Side-chain replacements in a minibinder against a bacterial flavodoxin-like domain-containing protein

Target sequence: MDKKILVVYGSKKGSTAEIAEKIGDTLRRKGSSVDVMDAGTVHDLTPYEKIIIGSSVYMGLWHKNVTRFMKKNIESLEKLPVWLFISGPTGPGNPIEQLDGRLYLDSLRPVIEKIHARNITCFGGKMDPKMLSPFEKWVMKRVDAPEGDFRNWKDIKIWAESICGES

Starting binder, 82 residues: SVEAMAERMADHVLRRARENAARITDPEQRRIAEKIVADLAEAFAKLPEMTDDERKLLLGKAPLFEDFIEHLRRVAEASQRN

Co-folded model of the target and the binder:
Amino acid sequence: MDKKILVVYGSKKGSTAEIAEKIGDTLRRKGSSVDVMDAGTVHDLTPYEKIIIGSSVYMGLWHKNVTRFMKKNIESLEKLPVWLFISGPTGPGNPIEQLDGRLYLDSLRPVIEKIHARNITCFGGKMDPKMLSPFEKWVMKRVDAPEGDFRNWKDIKIWAESICGES
Amino acid sequence: SVEAMAERMADHVLRRARENAARITDPEQRRIAEKIVADLAEAFAKLPEMTDDERKLLLGKAPLFEDFIEHLRRVAEASQRN
């Protein structure tokens, strides 16, 4: 059976897309057939046996393409093994702190609970002012947010490897 | 309603920011300010697509938006003194 794994993502500035690609690369090295796709481009889930969904979180908001994808495909996702990750915020710190200890807003809870995700995790993001919108740049300067890459590639790889062992 | 409150906040923020940006006399500073205001306008245009929880998160940022309005006021006043 040649069913594939889908890694679908929503990324505002590219950082989350790079995490999704690393996850895809890790799964491919472990022998899986993997598609890594922007959430706005995915129309058919029938080729896939496992779904990994990644969203940037910016100013506390999940990427709209991801929330739209999950809602549109909820009946299919409910029947598949699903893993979720979020990435961002900017600066040193825990994305959970930007959501006051939550991984998602309450309005998304019915969707998340229906999917029955095997695991939901959070990775650090990348703060590059060149990738920020004009208002976001102003905000980051106002709070003196540090620039840098806060992604832990080892943790991302380990998480992806854990997915290979599950069905 | 939460949607009506968020729309009123957005309209207030954009009106005040546009007024202050228009008062900036330095062409480069005005261009930068207007670019930021346009970015906010684009973000606020998405309010009809948001959930009420997302709108509440945005309403909670009102102090940040007021701070931005005040920042533009100070830039405009400084540009007029030079």

The site on this flavodoxin-like protein has a hydrophobic helical patch (Pro134, Phe135, Trp138 and Val139), flanked by Ser133 and Arg142. The target also offers a loop from Tyr58 to Leu61, another bearing Asp106 and Ser107, and a positively charged helix with Lys64, Arg68 and Lys71. The binder meets these mainly through its second and third helices.

All structures and outcomes here are computed predictions, not laboratory measurements. Each variant is built on the best design so far, called the baseline, and compared with it.

1. D53L and E54L replace two acids in binder helix 3. Asp53 lies against target Leu105, Asp106 and Ser107, hydrogen bonding to the backbone of the latter two, while Glu54 touches target Leu61. Benchmarked against the baseline, the variant ranks lower for predicted binding and is dropped. It has no reliable pose. Leucine side chains cannot make those hydrogen bonds, which is a plausible cost, though either replacement could be responsible.

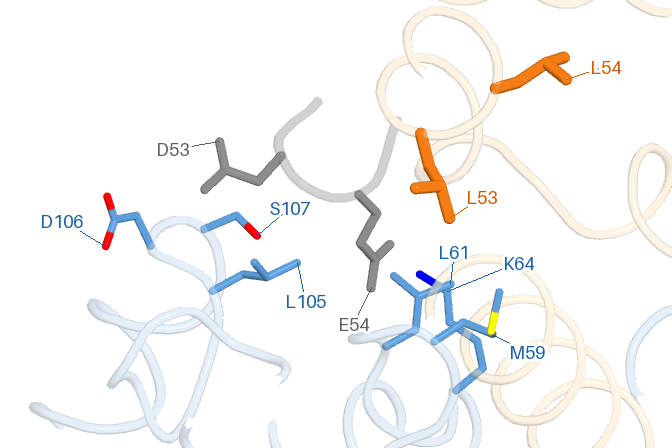
D53L and E54L overlaid on the baseline pose near target Leu61, Asp106 and Ser107, with old side chains gray, new ones orange and target residues blue. Dashes in these pictures mark polar contacts in a single prediction; the discussion ignores those that don't recur across predictions.

2. D67Q changes a helix 3 aspartate that forms a salt bridge with target Arg142. From what the model says, it likely diminishes binding, so Asp67 stays. The binder cannot be placed with confidence. Glutamine is polar but neutral, which suggests that the negative charge matters here.

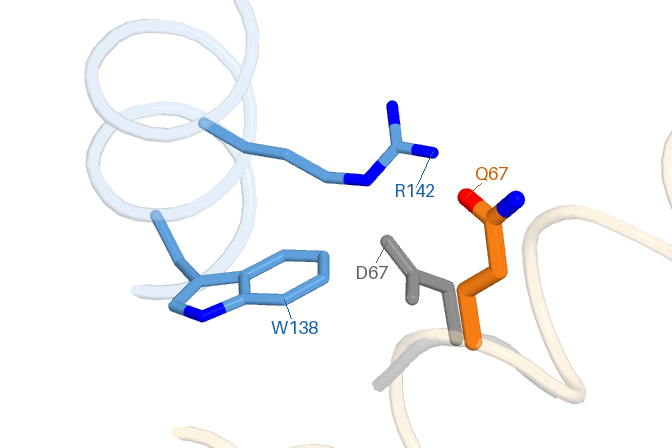
D67Q overlaid on the baseline pose beside target Trp138 and Arg142.

3. I36M alters a helix 2 isoleucine resting on target Pro134 and Phe135. The computed outcome is strongly positive for binding, and this variant becomes the baseline. Met36 keeps both contacts and also reaches target Trp138, probably because its longer, flexible side chain can follow the aromatic surface. The gain comes even though binder Asp39 and Leu64 give up some contacts with the same patch.

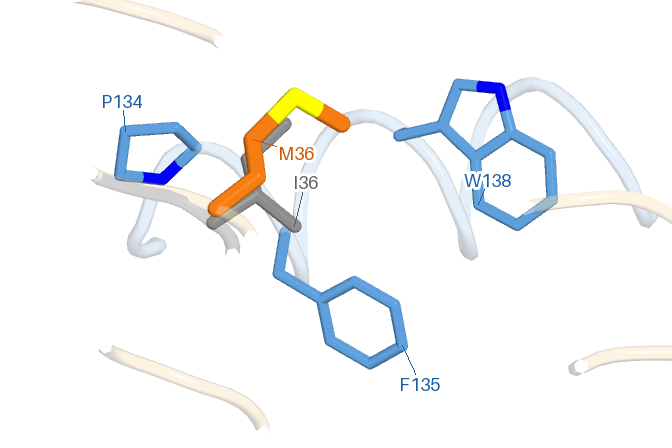
I36M with target Pro134, Phe135 and Trp138.

4. L57P replaces a helix 3 leucine that sits against target Gly60 and Leu61. Set against the baseline, it ranks lower for predicted binding and is not kept. Pro57 makes no lasting contact with the target; binder Thr51 also loses its hydrogen bond to target Ser107, and binder Asp53 its contact with target Leu105. Proline lacks the backbone hydrogen that a helix uses for bonding, so it may distort this segment as well as removing packing surface.

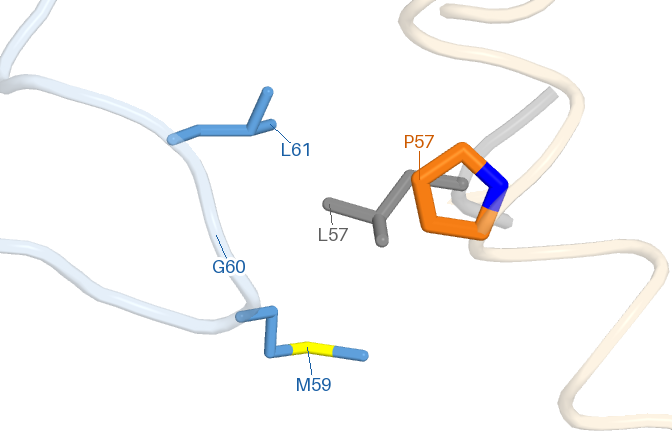
L57P beside target Met59, Gly60 and Leu61.

5. D53K and L64N both fall in helix 3. Asp53 bonds to the backbone of target Asp106 and Ser107, and Leu64 covers target Trp138 and Val139. The model indicates that the pair likely diminishes binding greatly, and the baseline stands. No dependable pose emerges. Lysine might seem a good partner for target Asp106, but its side chain cannot accept hydrogen bonds, while asparagine brings a polar group to a hydrophobic patch. Either could account for the loss.

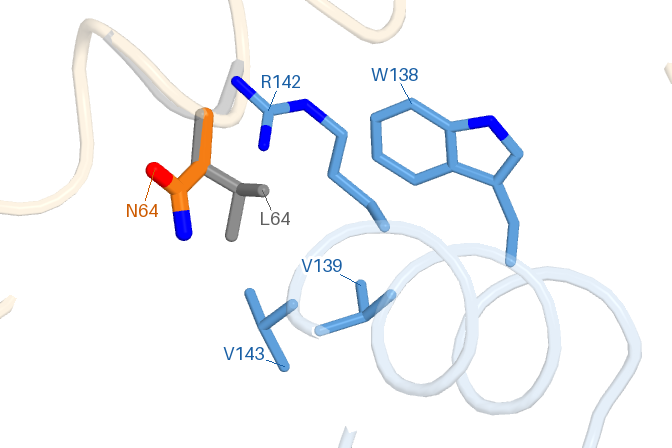
L64N overlaid on the baseline pose near target Trp138, Val139, Arg142 and Val143.

6. D53L, now alone, removes the aspartate that bonds to the target loop backbone while sitting near the like charge of target Asp106. The computed result is strongly negative for binding, so Asp53 is retained. The pose is too uncertain to read, but the effect belongs to this position. The aspartate's hydrogen bonding appears to be worth more than relief from charge repulsion.

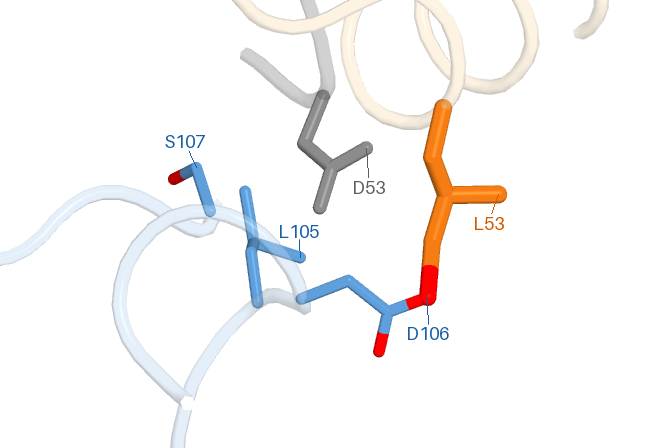
D53L with target Leu105, Asp106 and Ser107.

7. D67N and F68L change neighbors in helix 3. Asp67 touches target Trp138 and pairs with Arg142, and Phe68 lies against target Phe135 and Trp138. Benchmarked against the baseline, the variant ranks far lower for predicted binding and is discarded. The model finds no trustworthy placement. Losing the charge, as in variant 2, and losing the aromatic ring may both contribute.

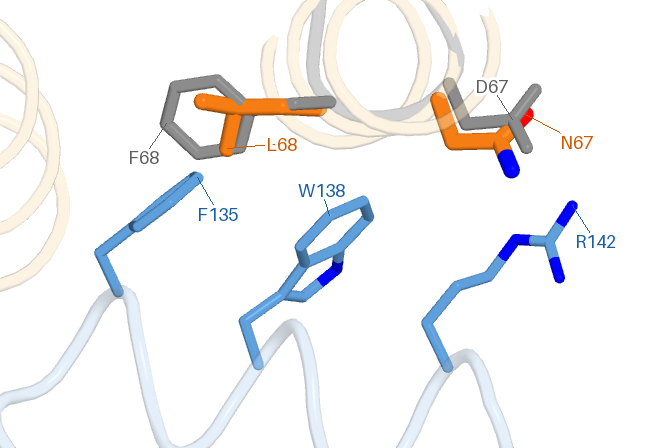
D67N and F68L overlaid on the baseline pose at target Phe135, Trp138 and Arg142.

8. K61Q and H71Y alter helix 3, where binder Lys61 touches target Met59 and binder His71 touches target Trp138. According to the model, they likely diminish binding, and neither is carried forward. Both new side chains keep the same partners, so local contacts do not explain the result. Farther away, binder Thr51 parts from target Ser107 and binder Asp53 from target Leu105, perhaps reflecting a shift in how the binder sits.

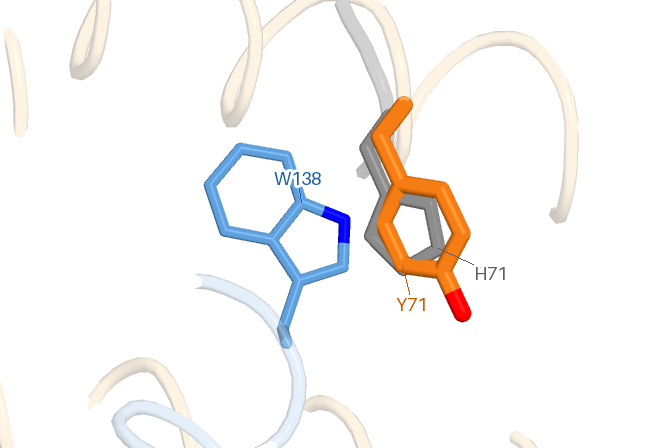
H71Y beside target Trp138.

9. F68M replaces the helix 3 ring that meets target Phe135 and Trp138. Computed against the baseline, the outcome is negative for binding, and Phe68 stays. Met68 still touches both residues. A flat, rigid ring probably fits these aromatic neighbors better than a flexible chain does, even with the same partners.

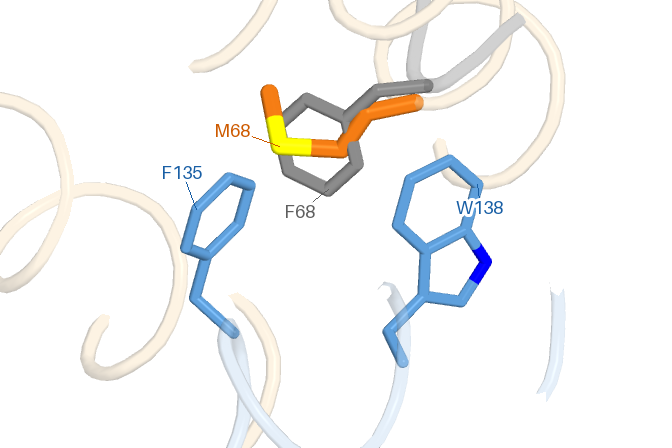
F68M with target Phe135 and Trp138.

10. K35A shortens a helix 2 lysine lying on target Pro134, and E54Q neutralizes a helix 3 glutamate touching target Leu61 and Leu105. The variant ranks far below the baseline for predicted binding and is set aside. Without a reliable pose, the cause is uncertain. Alanine may be too short to cover the proline, or the glutamate's charge may matter near the target's basic helix.

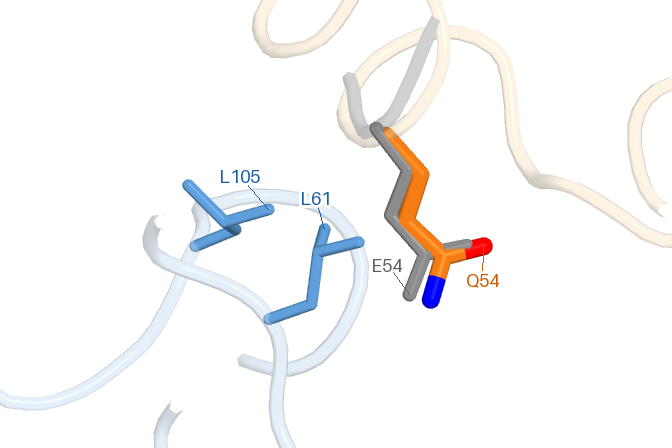
E54Q overlaid on the baseline pose near target Leu61 and Leu105.

11. K35Q and A43I lie in helix 2, where Lys35 touches target Pro134 and Ala43 has no consistent target partner. From what the model says, the pair likely enhances binding, and both enter the baseline. Gln35 keeps the proline contact, and Ile43 reaches target Phe135. Binder Asp39 now rests against target Ser133 and regains its hydrogen bond to the Phe135 backbone. Added hydrophobic packing is a reasonable explanation, although neither replacement is tested alone.

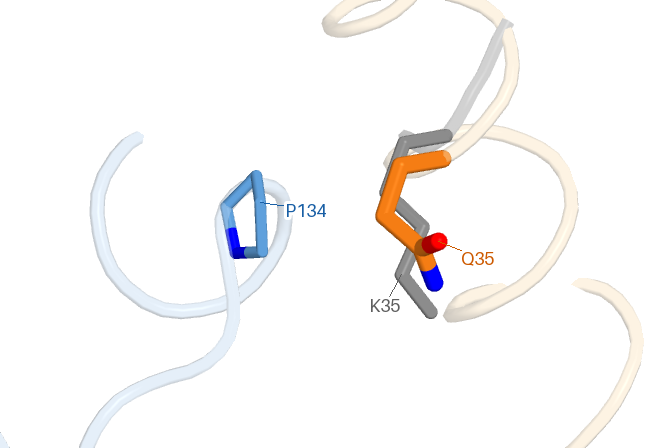
K35Q beside target Pro134.

12. K46D reverses the charge of a helix 2 lysine with no regular target contact. D67E lengthens the helix 3 acid that meets target Trp138 and Arg142. The computed outcome is positive for binding, and both are carried forward. Asp46 forms a salt bridge with target Lys64, and Glu67 preserves the tryptophan contact and arginine salt bridge, though binder Asp39 loses its packing against target Ser133. Better charge matching probably helps, but the credit cannot be divided.

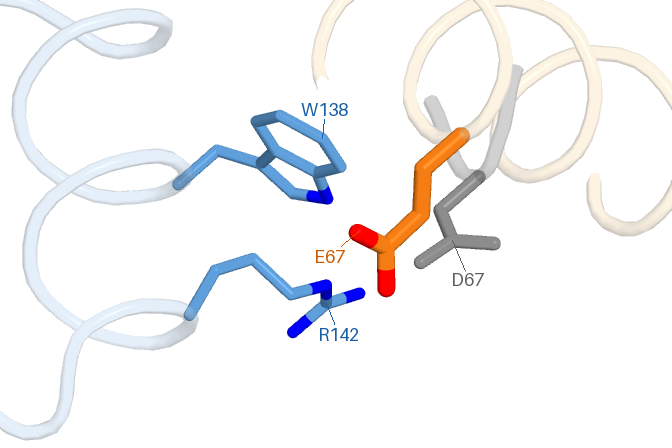
D67E with target Trp138 and Arg142.

13. M50V changes a binder loop methionine that only grazes target Leu61, and F68Y adds a hydroxyl to the ring against target Phe135 and Trp138. Compared with the baseline, the variant ranks far lower for predicted binding and is dropped. Val50 has no stable target contact, Tyr68 keeps both aromatic partners, and contacts even appear elsewhere, such as binder Phe65 with target Phe135. These contacts do not explain the loss. Burying a hydroxyl or reshaping the loop could be costly.

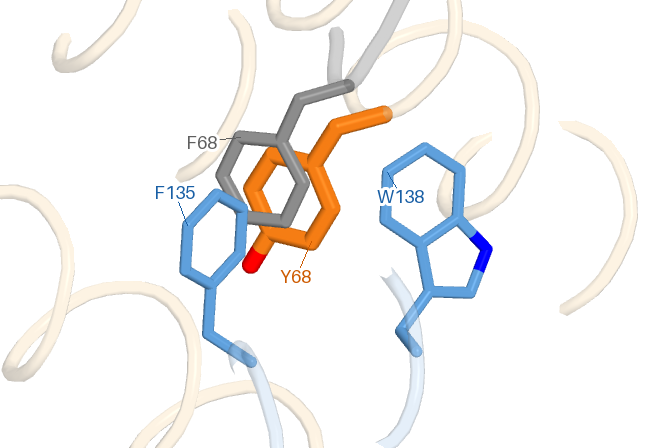
F68Y with target Phe135 and Trp138.

14. L40V and L57V shorten two leucines: Leu40 in helix 2, on target Phe135, and Leu57 in helix 3, on target Gly60 and Leu61. The model suggests that they likely enhance binding, and this variant becomes the baseline. Both valines keep those partners, while binder Ile43 gains target Tyr58 and binder Leu64 gains target Met59. Smaller hydrophobic side chains at one or both positions may let the helices settle closer to the target loop.

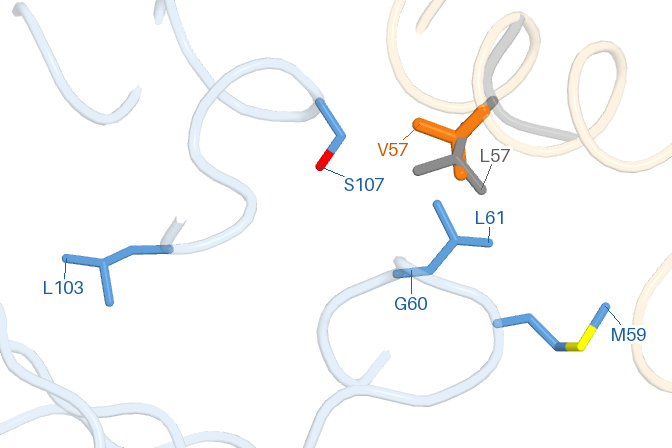
L57V near target Met59, Gly60, Leu61, Leu103 and Ser107.

15. M36F replaces the helix 2 methionine spanning target Pro134, Phe135 and Trp138, and V57N replaces the helix 3 valine on target Gly60 and Leu61. The computed outcome is strongly negative for binding, so neither is kept. Phe36 retains the same partners, whereas Asn57 trades its contacts for target Leu105 and a hydrogen bond to the Met59 backbone. Binder Thr51 and Asp53 gain hydrogen bonds to target Ser107, but binder Leu64 and Phe65 leave target Met59, and binder Glu54 loses a salt bridge to target Lys71. The new polar bonds may not repay those losses, and the bulkier ring at position 36 could also contribute.

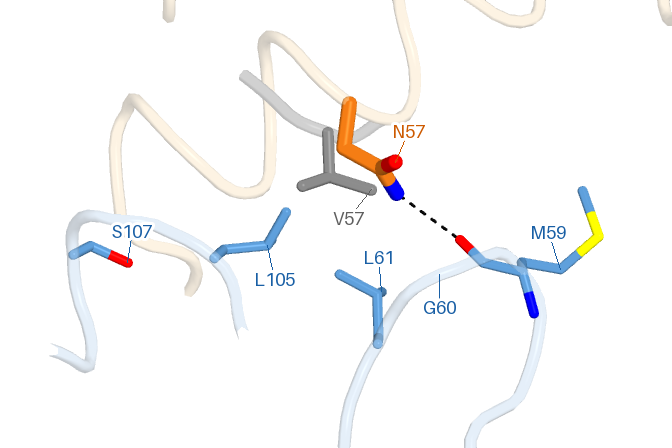
V57N near target Met59, Gly60, Leu61, Leu105 and Ser107.

The best design overall is variant 14, which carries K35Q, I36M, L40V, A43I, K46D, L57V and D67E and ranks far above the start for predicted binding.

Its sequence: SVEAMAERMADHVLRRARENAARITDPEQRRIAEQMVADVAEIFADLPEMTDDERKVLLGKAPLFEEFIEHLRRVAEASQRN

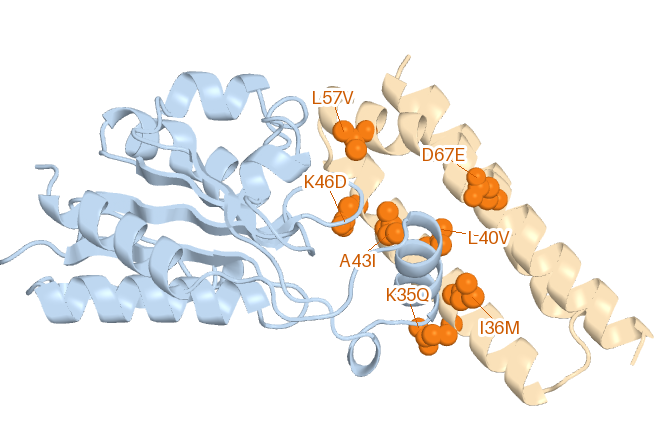
The whole final complex, with the target pale blue, the binder pale orange and side chains that differ from the start as orange spheres.

The predictions favor a binder that covers target Phe135 and Trp138 with well-fitted hydrophobic side chains. Single replacements support methionine over isoleucine at binder position 36 and phenylalanine over methionine at 68. Paired replacements support Val40 and Ile43 on the same patch and Val57 against target Gly60 and Leu61. Binder Leu64 spans target Met59 and Trp138, and binder Gln35 covers target Pro134.

Around this core, the predictions favor acids. Binder Asp46, Glu49 and Glu54 pair with target Lys64, Arg68 and Lys71, respectively, although none is tested alone. Aspartate at binder position 53 and an acid at 67 have more direct support, even though the final model no longer shows their earlier backbone hydrogen bonds and salt bridge. The changes to avoid are removing either of those two acids and putting proline at 57. Less certainly, because each comes with a second replacement, the predictions also disfavor asparagine at 57 or 64 and leucine or tyrosine at 68.